Reading a minibinder's interface with ribosome-recycling factor

The target is ribosome-recycling factor from Actinomycetota, possibly a single domain of it: MIDDVMLDAEDKMDKALDAGKHELAAIRTGRANPSMFNGIVVDYYGAPTPLQQLASITIPEARSVIVSPYDRGAMKEIVTAIRESDLGVNPTDDGTVIRVTLPVLTEERRRDYVKLARSRAEESRVQVRGVRAKAKKELEAIKRDGEAGEDDVKRAEAELDALTKRYVEQIDAALATKEAELLEV

The starting design is a 64-residue minibinder: RNFYEDVEDTPEEIIEFAESFLKSVLQYFKKNGDGNGEEDEEIMEELFADFAEDFAEFVKALQQ

The two are predicted to dock like this:
């Protein structure tokens, strides 16, 4: 059924856009924010546990992060998880809180992050366009099997192209916003 | 003759743009490919058609 194909395509495109936005948000801008820690998993008494469940994260200054464990018994494991993450930081603890200082973003590293952001956006665009390609094949099968009229399939294909354009434009807008943030010194 | 006589002078931005697309296609099929070569080839053809449009816009923007 054409309607089922179109609904499935939109759902998948929406998920691809959300994943792309999430990937872009993870790219460091030189300013600290709590989402930088979203992917960190701590070995909490043998159980892999997201850092956000084990500590509060506060940002007193632009490049300073304080991680306050709810359970001080997990301090060492939290420090280890942060140190071994891809944040490129060396956390220190004072027995009460863990302090993380972000390095100043050099021009070279900024260029690398712009390149990464563009790569992530391209991945998202390809995912959206891949969804279109598969949905288009399903619509052509419906036409070939005589399950819908040629004019109905043609309208659905046009609607699919418009849908794809809207999602790609949102990805492009998200990238432009991220690029502007990265070029802010 | 080759597309560019001085290939090493190709702007790095153009190369990065093309590399990013190719990596993204590989990731798409790694995640979504079902081993049906005929279906995958048709999807790839559509993705490359989309890329051709993006590439034209990218080159146009570089000439600004």
């Amino acid at each position: 059924m054409i309607d089922d194909v179109m609904l499935d395509a939109e759902d998948k495109m929406d998920k691809a856009l959300d994943a792309g936005k999430h990937e872009l948000a993870a790219i460091r801008t030189g300013r600290a924010n709590p989402s930088m820690f979203n992917g960190i998993v701590v070995d909490y008494y043998g159980a892999p546990t997201p850092l956000q469940q084990l500590a509060s994260i506060t940002i007193p200054e632009a490049r300073s992060v304080i991680v306050s464990p709810y359970d001080r018994g997990a301090m060492k494991e939290i420090v280890t998880a942060i140190r071994e993450s891809d944040l490129g930081v060396n956390p220190t603890d004072d027995g009460t809180v863990i302090r993380v200082t972000l390095p100043v973003l050099t021009e070279e590293r900024r260029r690398d992050y712009v390149k990464l952001a563009r790569s992530r956006a391209e991945e998202s665009r390809v995912q959206v366009r891949g969804v279109r390609a598969k949905a288009k094949k399903e619509l052509e099968a419906i036409k070939r099997d005589g399950e819908a009229g040629e004019d109905d399939v043609k309208r659905a294909e046009a609607e699919l192209d418009a849908l794809t354009k809207r999602y790609v434009e949102q990805i492009d807008a998200a990238l432009a916003t991220k690029e502007a943030e990265l070029l802010e010194v | 003759r080759n597309f560019y006589e001085d290939v090493e002078d190709t702007p790095e931005e153009i190369i990065e743009f093309a590399e990013s697309f190719l990596k993204s296609v590989l990731q798409y099929f790694k995640k979504n490919g079902d081993g049906n070569g005929e279906e995958d080839e048709e999807i790839m053809e559509e993705l490359f058609a989309d890329f051709a449009e993006d590439f034209a816009e990218f080159v146009k923007a570089l000439q600004q």

Every structure and binding effect described here is computed rather than measured.

Step 1. What is your verdict on the binder replacements Phe21Met/Tyr28Lys/Asp50Thr: tighter, looser or the same binding?

Prediction: Much looser, so the starting design remains the parent, the best design so far. In its first helix, Phe21 rests against the target's Glu122 and Val126, and Tyr28 against Gln127 and Gly130. In the second, Asp50 forms a salt bridge with the target's Arg132. The variant cannot be placed reliably, perhaps because it gives up both rings and an acid together.

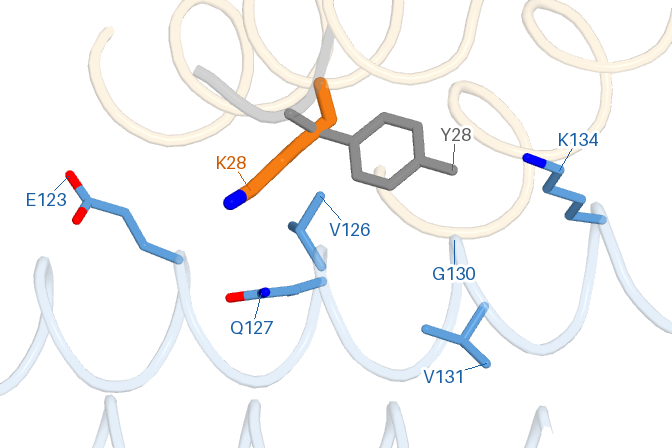
Tyr28Lys near target Gln127 and Gly130, with the old side chain gray, the new one orange and target residues blue. Each close-up shows one of several predicted models, with close polar atoms joined by dashes; only those that persist from model to model count as bonds in the text.

Step 2. Would Ser24Lys/Glu46Gly/Asp50Met disrupt binding?

Prediction: Yes, severely, leaving no dependable bound structure. The parent's Ser24 nestles against the target's Glu122, Glu123 and Val126, where lysine may be too long despite its suitable charge. The other replacements remove the acids that pair with the target's Lys136 and Arg132, and glycine tends to weaken a helix.

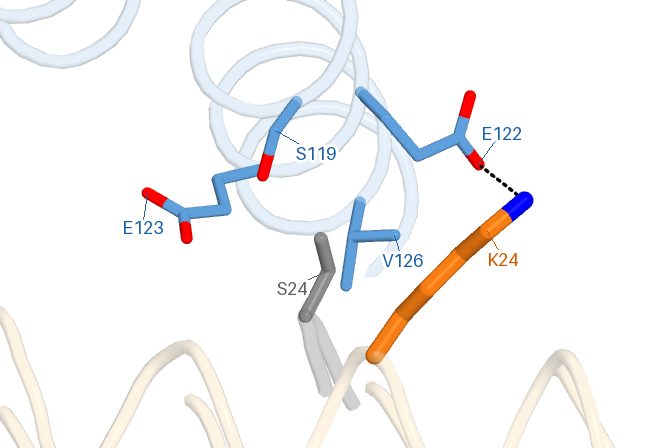
Ser24Lys beside target Glu122, Glu123 and Val126.

Step 3. If the parent acquires Ser24Asp/Glu39Asn/Asp50Leu, which way does binding move?

Prediction: Sharply downward, with the binder's position unresolved. Aspartate at 24 would bring negative charge to the target's Glu122 and Glu123, while leucine at 50 cannot pair with its Arg132. Binder Glu39 only grazes the target's Lys134 and Lys137, making it a less likely culprit.

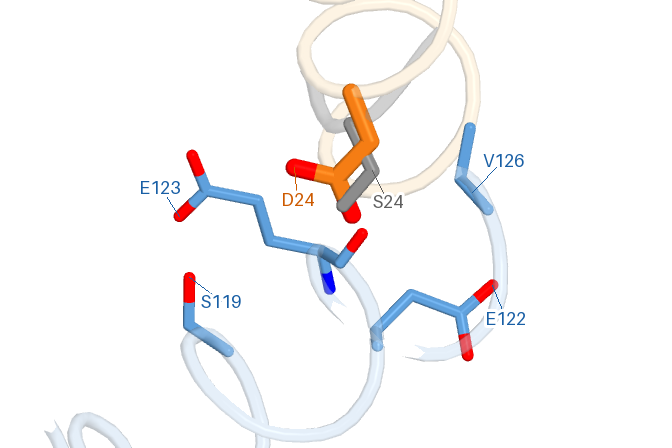
Ser24Asp near target Glu122 and Glu123.

Step 4. Is binding tighter, looser or unchanged with Phe21His/Ser24Asp/Glu39Met?

Prediction: Far looser, and no trustworthy complex emerges. Binder Asp50 is intact this time, so its loss cannot explain every setback. Histidine offers the target's Val126 a more polar partner than phenylalanine, and aspartate at 24 again risks repulsion.

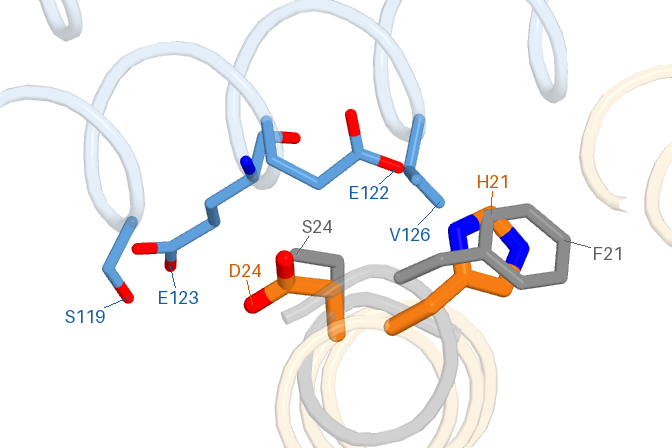
Ser24Asp and Phe21His facing target Glu122, Glu123 and Val126.

Step 5. Does Phe21Met/Ser24Tyr/Val25Leu disrupt binding?

Prediction: Yes, badly. The binder shifts, with Met21 meeting the target's Ser119, Glu122 and Glu123 but leaving Val126, which binder Leu25 now contacts. Tyr24 hydrogen-bonds to the target's Gln127 in place of serine's bond to the Glu123 backbone, and binder Tyr28 loses its bond to the Gly130 backbone. The added bulk may push the helix off its seat, in which case the new contacts are poor compensation.

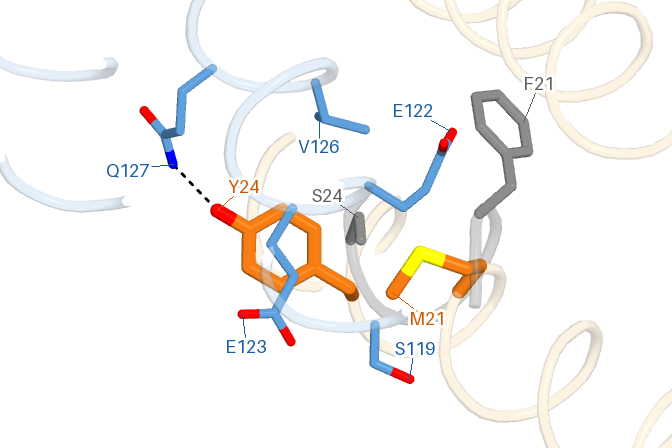
Ser24Tyr and Phe21Met among target Ser119, Glu123, Val126 and Gln127.

Step 6. Suppose the parent takes on Ser24Asn/Asp50Glu/Asp54Phe: where does binding go?

Prediction: Steeply down, without a credible docking arrangement. Phenylalanine at 54 removes a salt bridge to the target's Arg129, and escaping the like charge of its Glu122 does not rescue the variant. Asparagine enlarges the closely surrounded position 24, while glutamate at 50 keeps the charge but alters its reach.

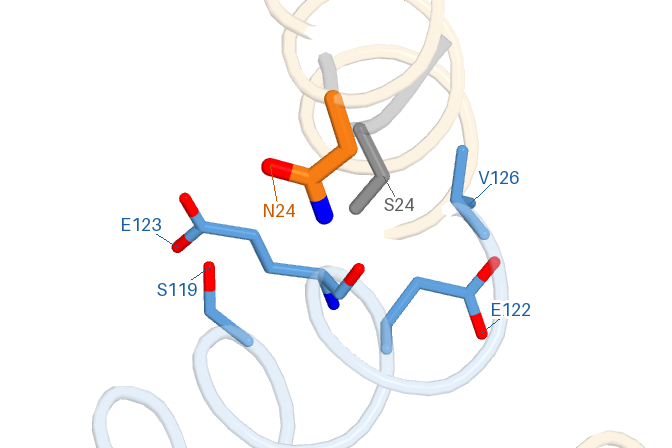
Ser24Asn next to target Glu122, Glu123 and Val126.

Step 7. How do you judge Glu13Val/Gln27Arg/Tyr28Phe: tighter, looser or the same?

Prediction: Tighter, and this variant becomes the parent. Binder Glu13 had no lasting contact, whereas Val13 leans on the target's Lys115. Phe28 gives up tyrosine's hydrogen bond to the target's Gly130 backbone and lies over Gly130 and Val131, a surface that plausibly suits a nonpolar ring. Arg27, like the glutamine before it, only skims the target.

The binder also shifts: its Phe17 reaches the target's Glu122, and its Ser20 moves to Ser119 and Glu123, while its Glu16 loses a salt bridge to Lys115. Better nonpolar packing may explain the gain, though no one replacement can claim it.

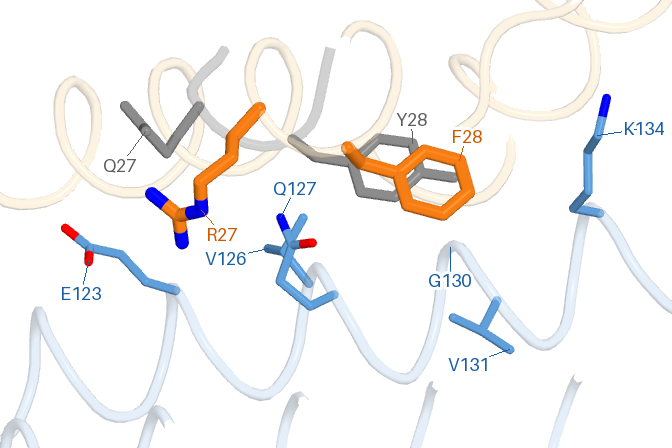
Tyr28Phe and Gln27Arg near target Glu123, Gln127, Gly130 and Val131.

Step 8. Would Phe28Ala/Ile43Leu/Asp54Glu harm binding?

Prediction: Yes, greatly, and the bound geometry becomes uncertain. Alanine removes the ring covering the target's Gly130 and Val131. The other replacements look mild, but binder Ile43 fits against the target's Ala133 and Lys134, and Asp54 now bridges its Arg125 and Arg129. Shape and length could matter at both sites.

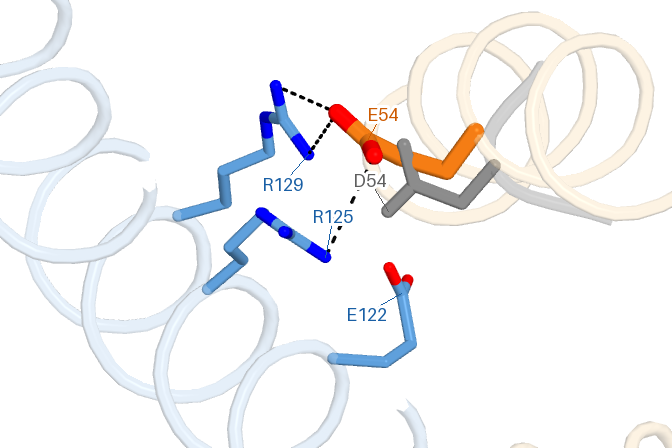
Asp54Glu among target Glu122, Arg125 and Arg129.

Step 9. With Val13Ala/Phe21Tyr/Leu62Tyr in the parent, which way does binding head?

Prediction: Far downward, with no reliable placement. Alanine shortens the side chain touching the target's Lys115, and tyrosine adds a hydroxyl to the ring against its Val126, possibly burying a polar group without a partner. Binder Leu62 merely brushes the target's Arg118, so its contacts say little about tyrosine there.

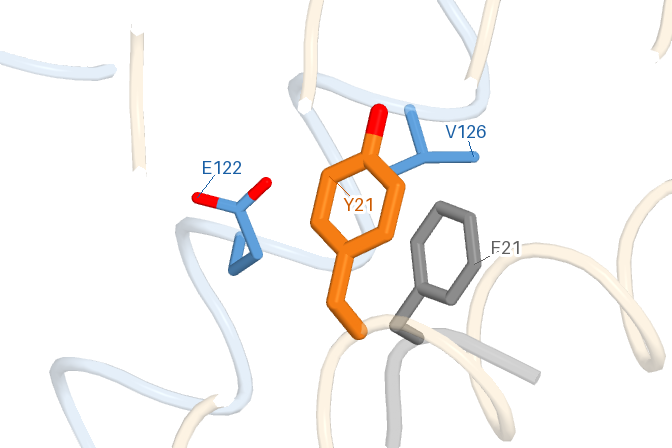
Phe21Tyr beside target Glu122 and Val126.

Step 10. Tighter, looser or the same with Val25Ala/Ala61Gly/Leu62Asn?

Prediction: Much looser. Binder position 25 stays in faint contact with the target's Val126, as does 62 with its Arg118, and 61 loses only a marginal touch on Arg118. These contacts do not explain the drop. Glycine and asparagine might instead destabilize the end of the binder's second helix.

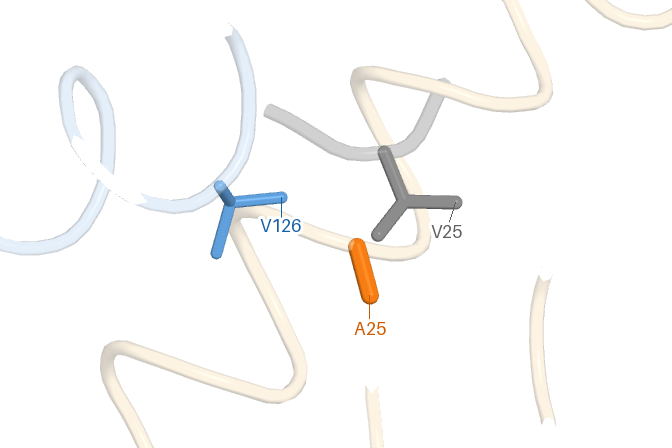
Val25Ala near target Val126.

Step 11. Is Ser24Ala/Phe55Leu/Ala61Glu disruptive to binding?

Prediction: No, binding looks about the same, and the parent is kept. Ala24 still sits against the target's Glu123 and Val126, without serine's hydrogen bonds to Glu123 and Gln127. Neither Leu55 nor Glu61 makes a lasting target contact. Since every larger residue tried at 24 accompanied a steep loss, smallness seems to matter more there than hydrogen bonding.

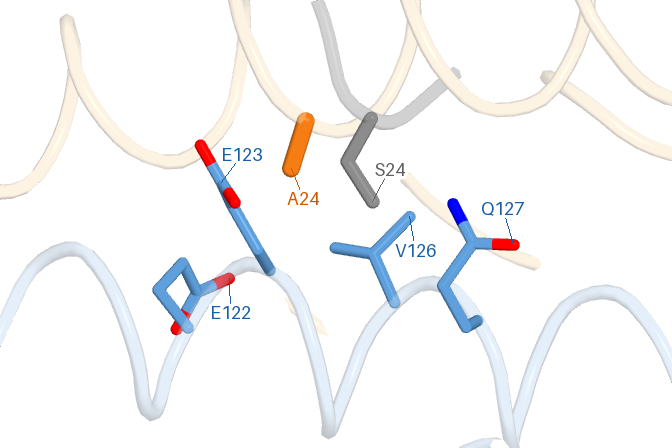
Ser24Ala against target Glu123, Val126 and Gln127.

Step 12. Imagine the parent with Ser20Glu/Phe28Trp/Asp54Phe: how does binding move?

Prediction: Strongly downward, and the complex is too uncertain to read. Binder Ser20 hydrogen-bonds to the target's Glu123, which glutamate would likely repel. Tryptophan may overfill the site at the target's Gly130 and Val131, and phenylalanine at 54 forfeits the bridges to its Arg125 and Arg129.

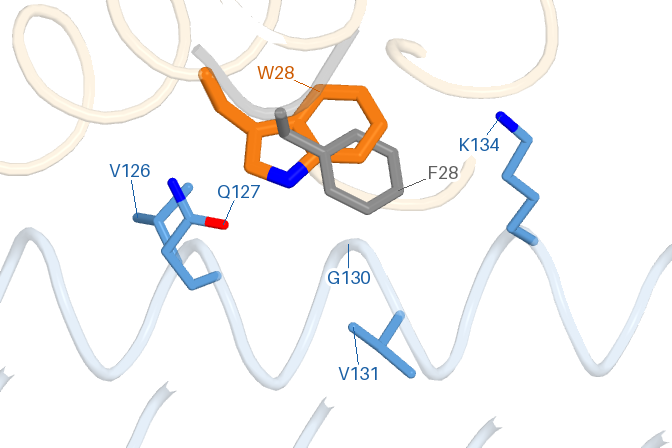
Phe28Trp over target Gly130 and Val131.

Step 13. What is your call on Val13Asn/Phe17Gln/Ser20Leu: tighter, looser or the same?

Prediction: Far looser. Asn13 lets go of the target's Lys115, and Gln17 trades the ring's contact with its Ser119 and Glu122 for a hydrogen bond to Glu122. Leu20 meets the target's Arg118, Ser119 and Glu122 as the binder shifts. Farther along, binder Ser24 loses its bonds to the target's Gln127, and Phe28 leaves Val131. Lost nonpolar surface and extra bulk at 20 may together unseat the helix.

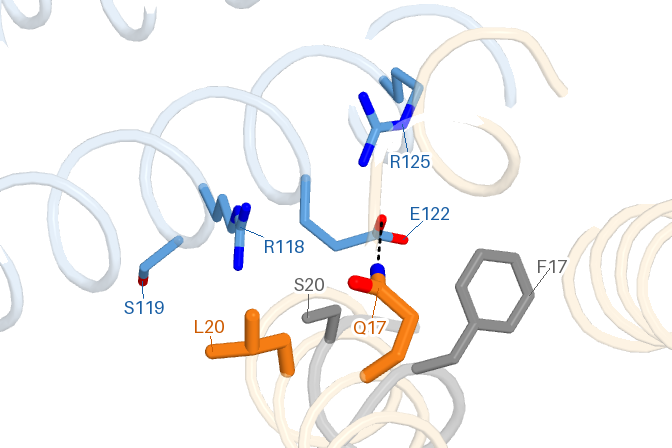
Ser20Leu and Phe17Gln near target Arg118, Ser119 and Glu122, with the old binder laid onto the new pose.

Step 14. Would Phe28Met/Glu42Tyr/Asp54Gln weaken binding?

Prediction: Yes, heavily, with no convincing bound position. Methionine is nonpolar but lacks the flat face that phenylalanine presents to the target's Gly130 and Val131. The other replacements neutralize the acids paired with the target's Lys137, Arg125 and Arg129, probably a serious cost on so basic a surface.

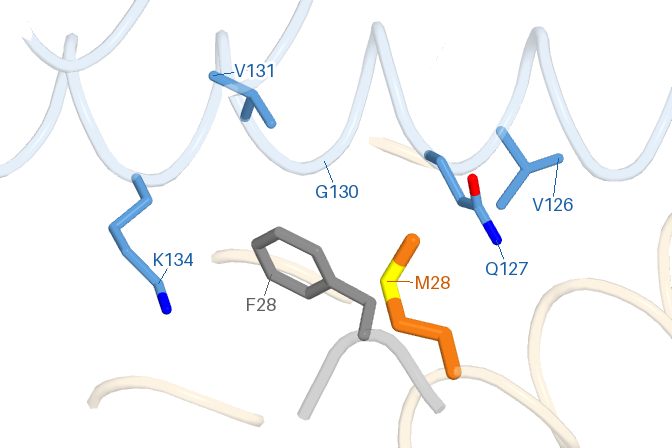
Phe28Met near target Gly130 and Val131.

Step 15. Should the parent gain Ser20Ala/Val25Ala/Phe55Leu, which direction does binding take?

Prediction: Upward, making this the new parent. Ala20 stays against the target's Ser119 and Glu123 without serine's hydrogen bond. Ala25 remains just within reach of the target's Val126, and position 55 still has no steady target contact. The binder even loses its Asn32 backbone bond to the target's Lys134 and its Glu46 bridge to Arg132.

The contacts therefore do not explain the gain, though alanine's preference for helices may help. Val25Ala also appeared in step 10, which suggests that its companions caused that loss.

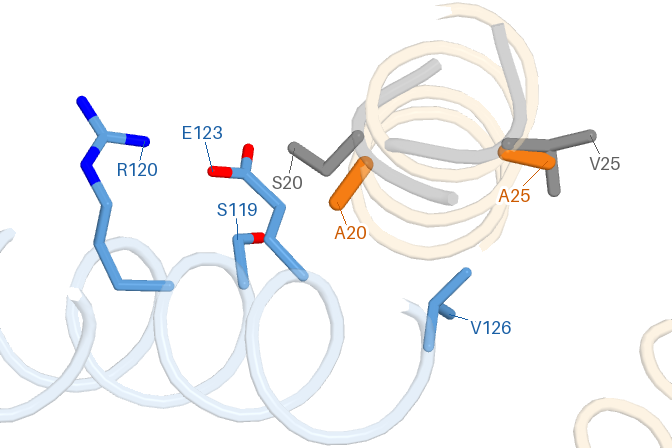
Ser20Ala and Val25Ala facing target Ser119, Glu123 and Val126.

Step 16. Does Phe21Tyr/Leu47Ala/Asp54Ile leave binding tighter, looser or the same?

Prediction: Much looser, and the binder finds no well-defined seat. Its Phe21 and Leu47 converge on the target's Val126 from different helices, with Leu47 also lying along Arg129. Making one more polar and the other smaller probably spoils this nonpolar center, while isoleucine at 54 cannot form salt bridges.

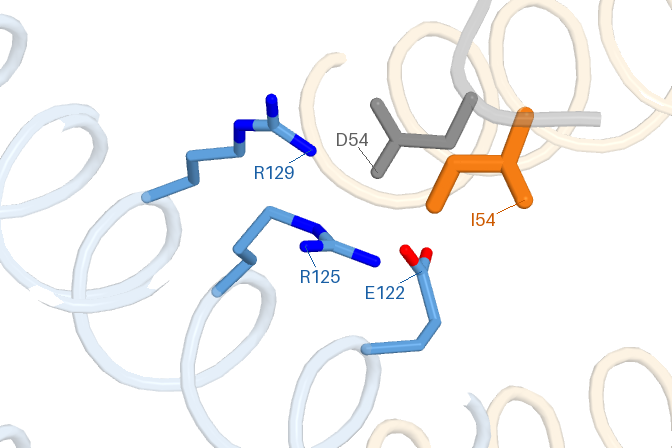
Asp54Ile near target Glu122, Arg125 and Arg129, with the variant laid onto the earlier design's pose.

Step 17. Would Val7Asp/Ile43Glu/Asp54Trp upset binding?

Prediction: Yes, drastically, leaving the docking in doubt. Binder Val7 lies in a loop with no persistent target contact. Glutamate at 43 might attract the target's Lys134, but sacrifices a nonpolar partner for its Ala133. Tryptophan at 54 puts an uncharged, bulky ring where aspartate paired with the target's Arg125 and Arg129.

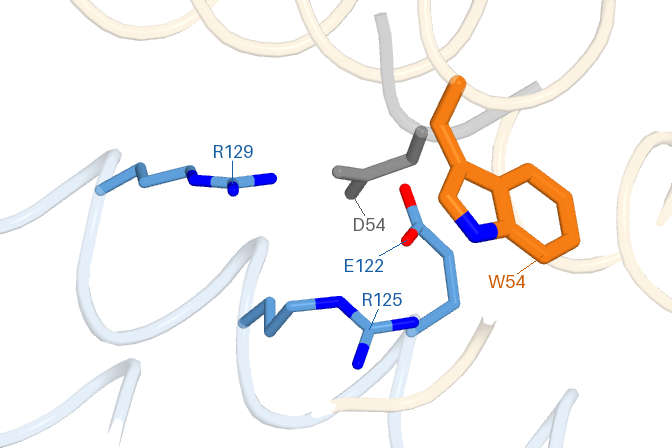
Asp54Trp by target Arg125 and Arg129, with the variant laid onto the earlier design's pose.

Step 18. If Tyr4Trp/Lys23Arg/Arg27His enters the parent, where does binding move?

Prediction: Essentially nowhere, so the parent stays. In the binder's loop, Trp4 adds the target's Lys115 to tyrosine's contact with Val114, and neighboring Phe3 gains contacts too. Arg23 turns lysine's glancing contact with the target's Glu123 into a salt bridge, but approaches its like-charged Arg120. His27, like arginine, scarcely reaches the target's Gln127. Extra contacts at the edges need not add predicted affinity.

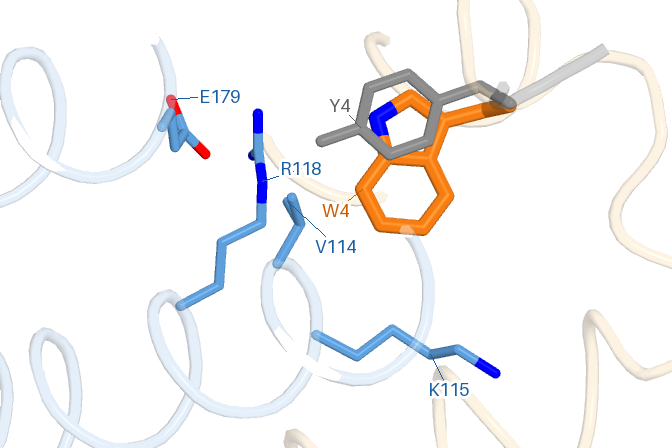
Tyr4Trp beside target Val114 and Lys115.

The best design overall comes from step 15 and carries Glu13Val/Ser20Ala/Val25Ala/Gln27Arg/Tyr28Phe/Phe55Leu. It is predicted to bind better than the start, with a confidently modelled interface: RNFYEDVEDTPEVIIEFAEAFLKSALRFFKKNGDGNGEEDEEIMEELFADFAEDLAEFVKALQQ

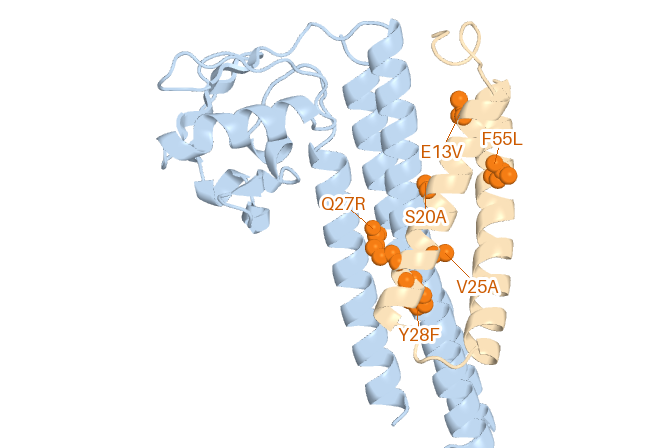
The whole final complex, with the target pale blue, the binder pale orange and side chains that differ from the start as orange spheres.

On this helical face of the target, the predictions favor close nonpolar packing flanked by acids, although grouped replacements make each position's role an inference. Binder Phe21 and Leu47 cover the target's Val126, Phe28 covers Gly130 and Val131, and Ile43 meets Ala133 and Lys134. Binder Val13, Phe17 and Phe58 extend the contact to the target's Lys115, Glu122 and Arg118. Positions 20 and 24, close against the target helix around Glu123, favor small residues, with alanine at 20 and serine or alanine at 24.

The target's basic residues favor acidic partners: binder Asp54 for Arg125 and Arg129, Asp50 for Arg132, Glu42 for Lys137, and Asp34 and Glu39 for Lys134. The predictions argue against bulk or negative charge at 20 and 24, replacing the phenylalanines at 21 and 28, and giving up the aspartates at 50 and 54, where even glutamate appeared only in designs that fared much worse.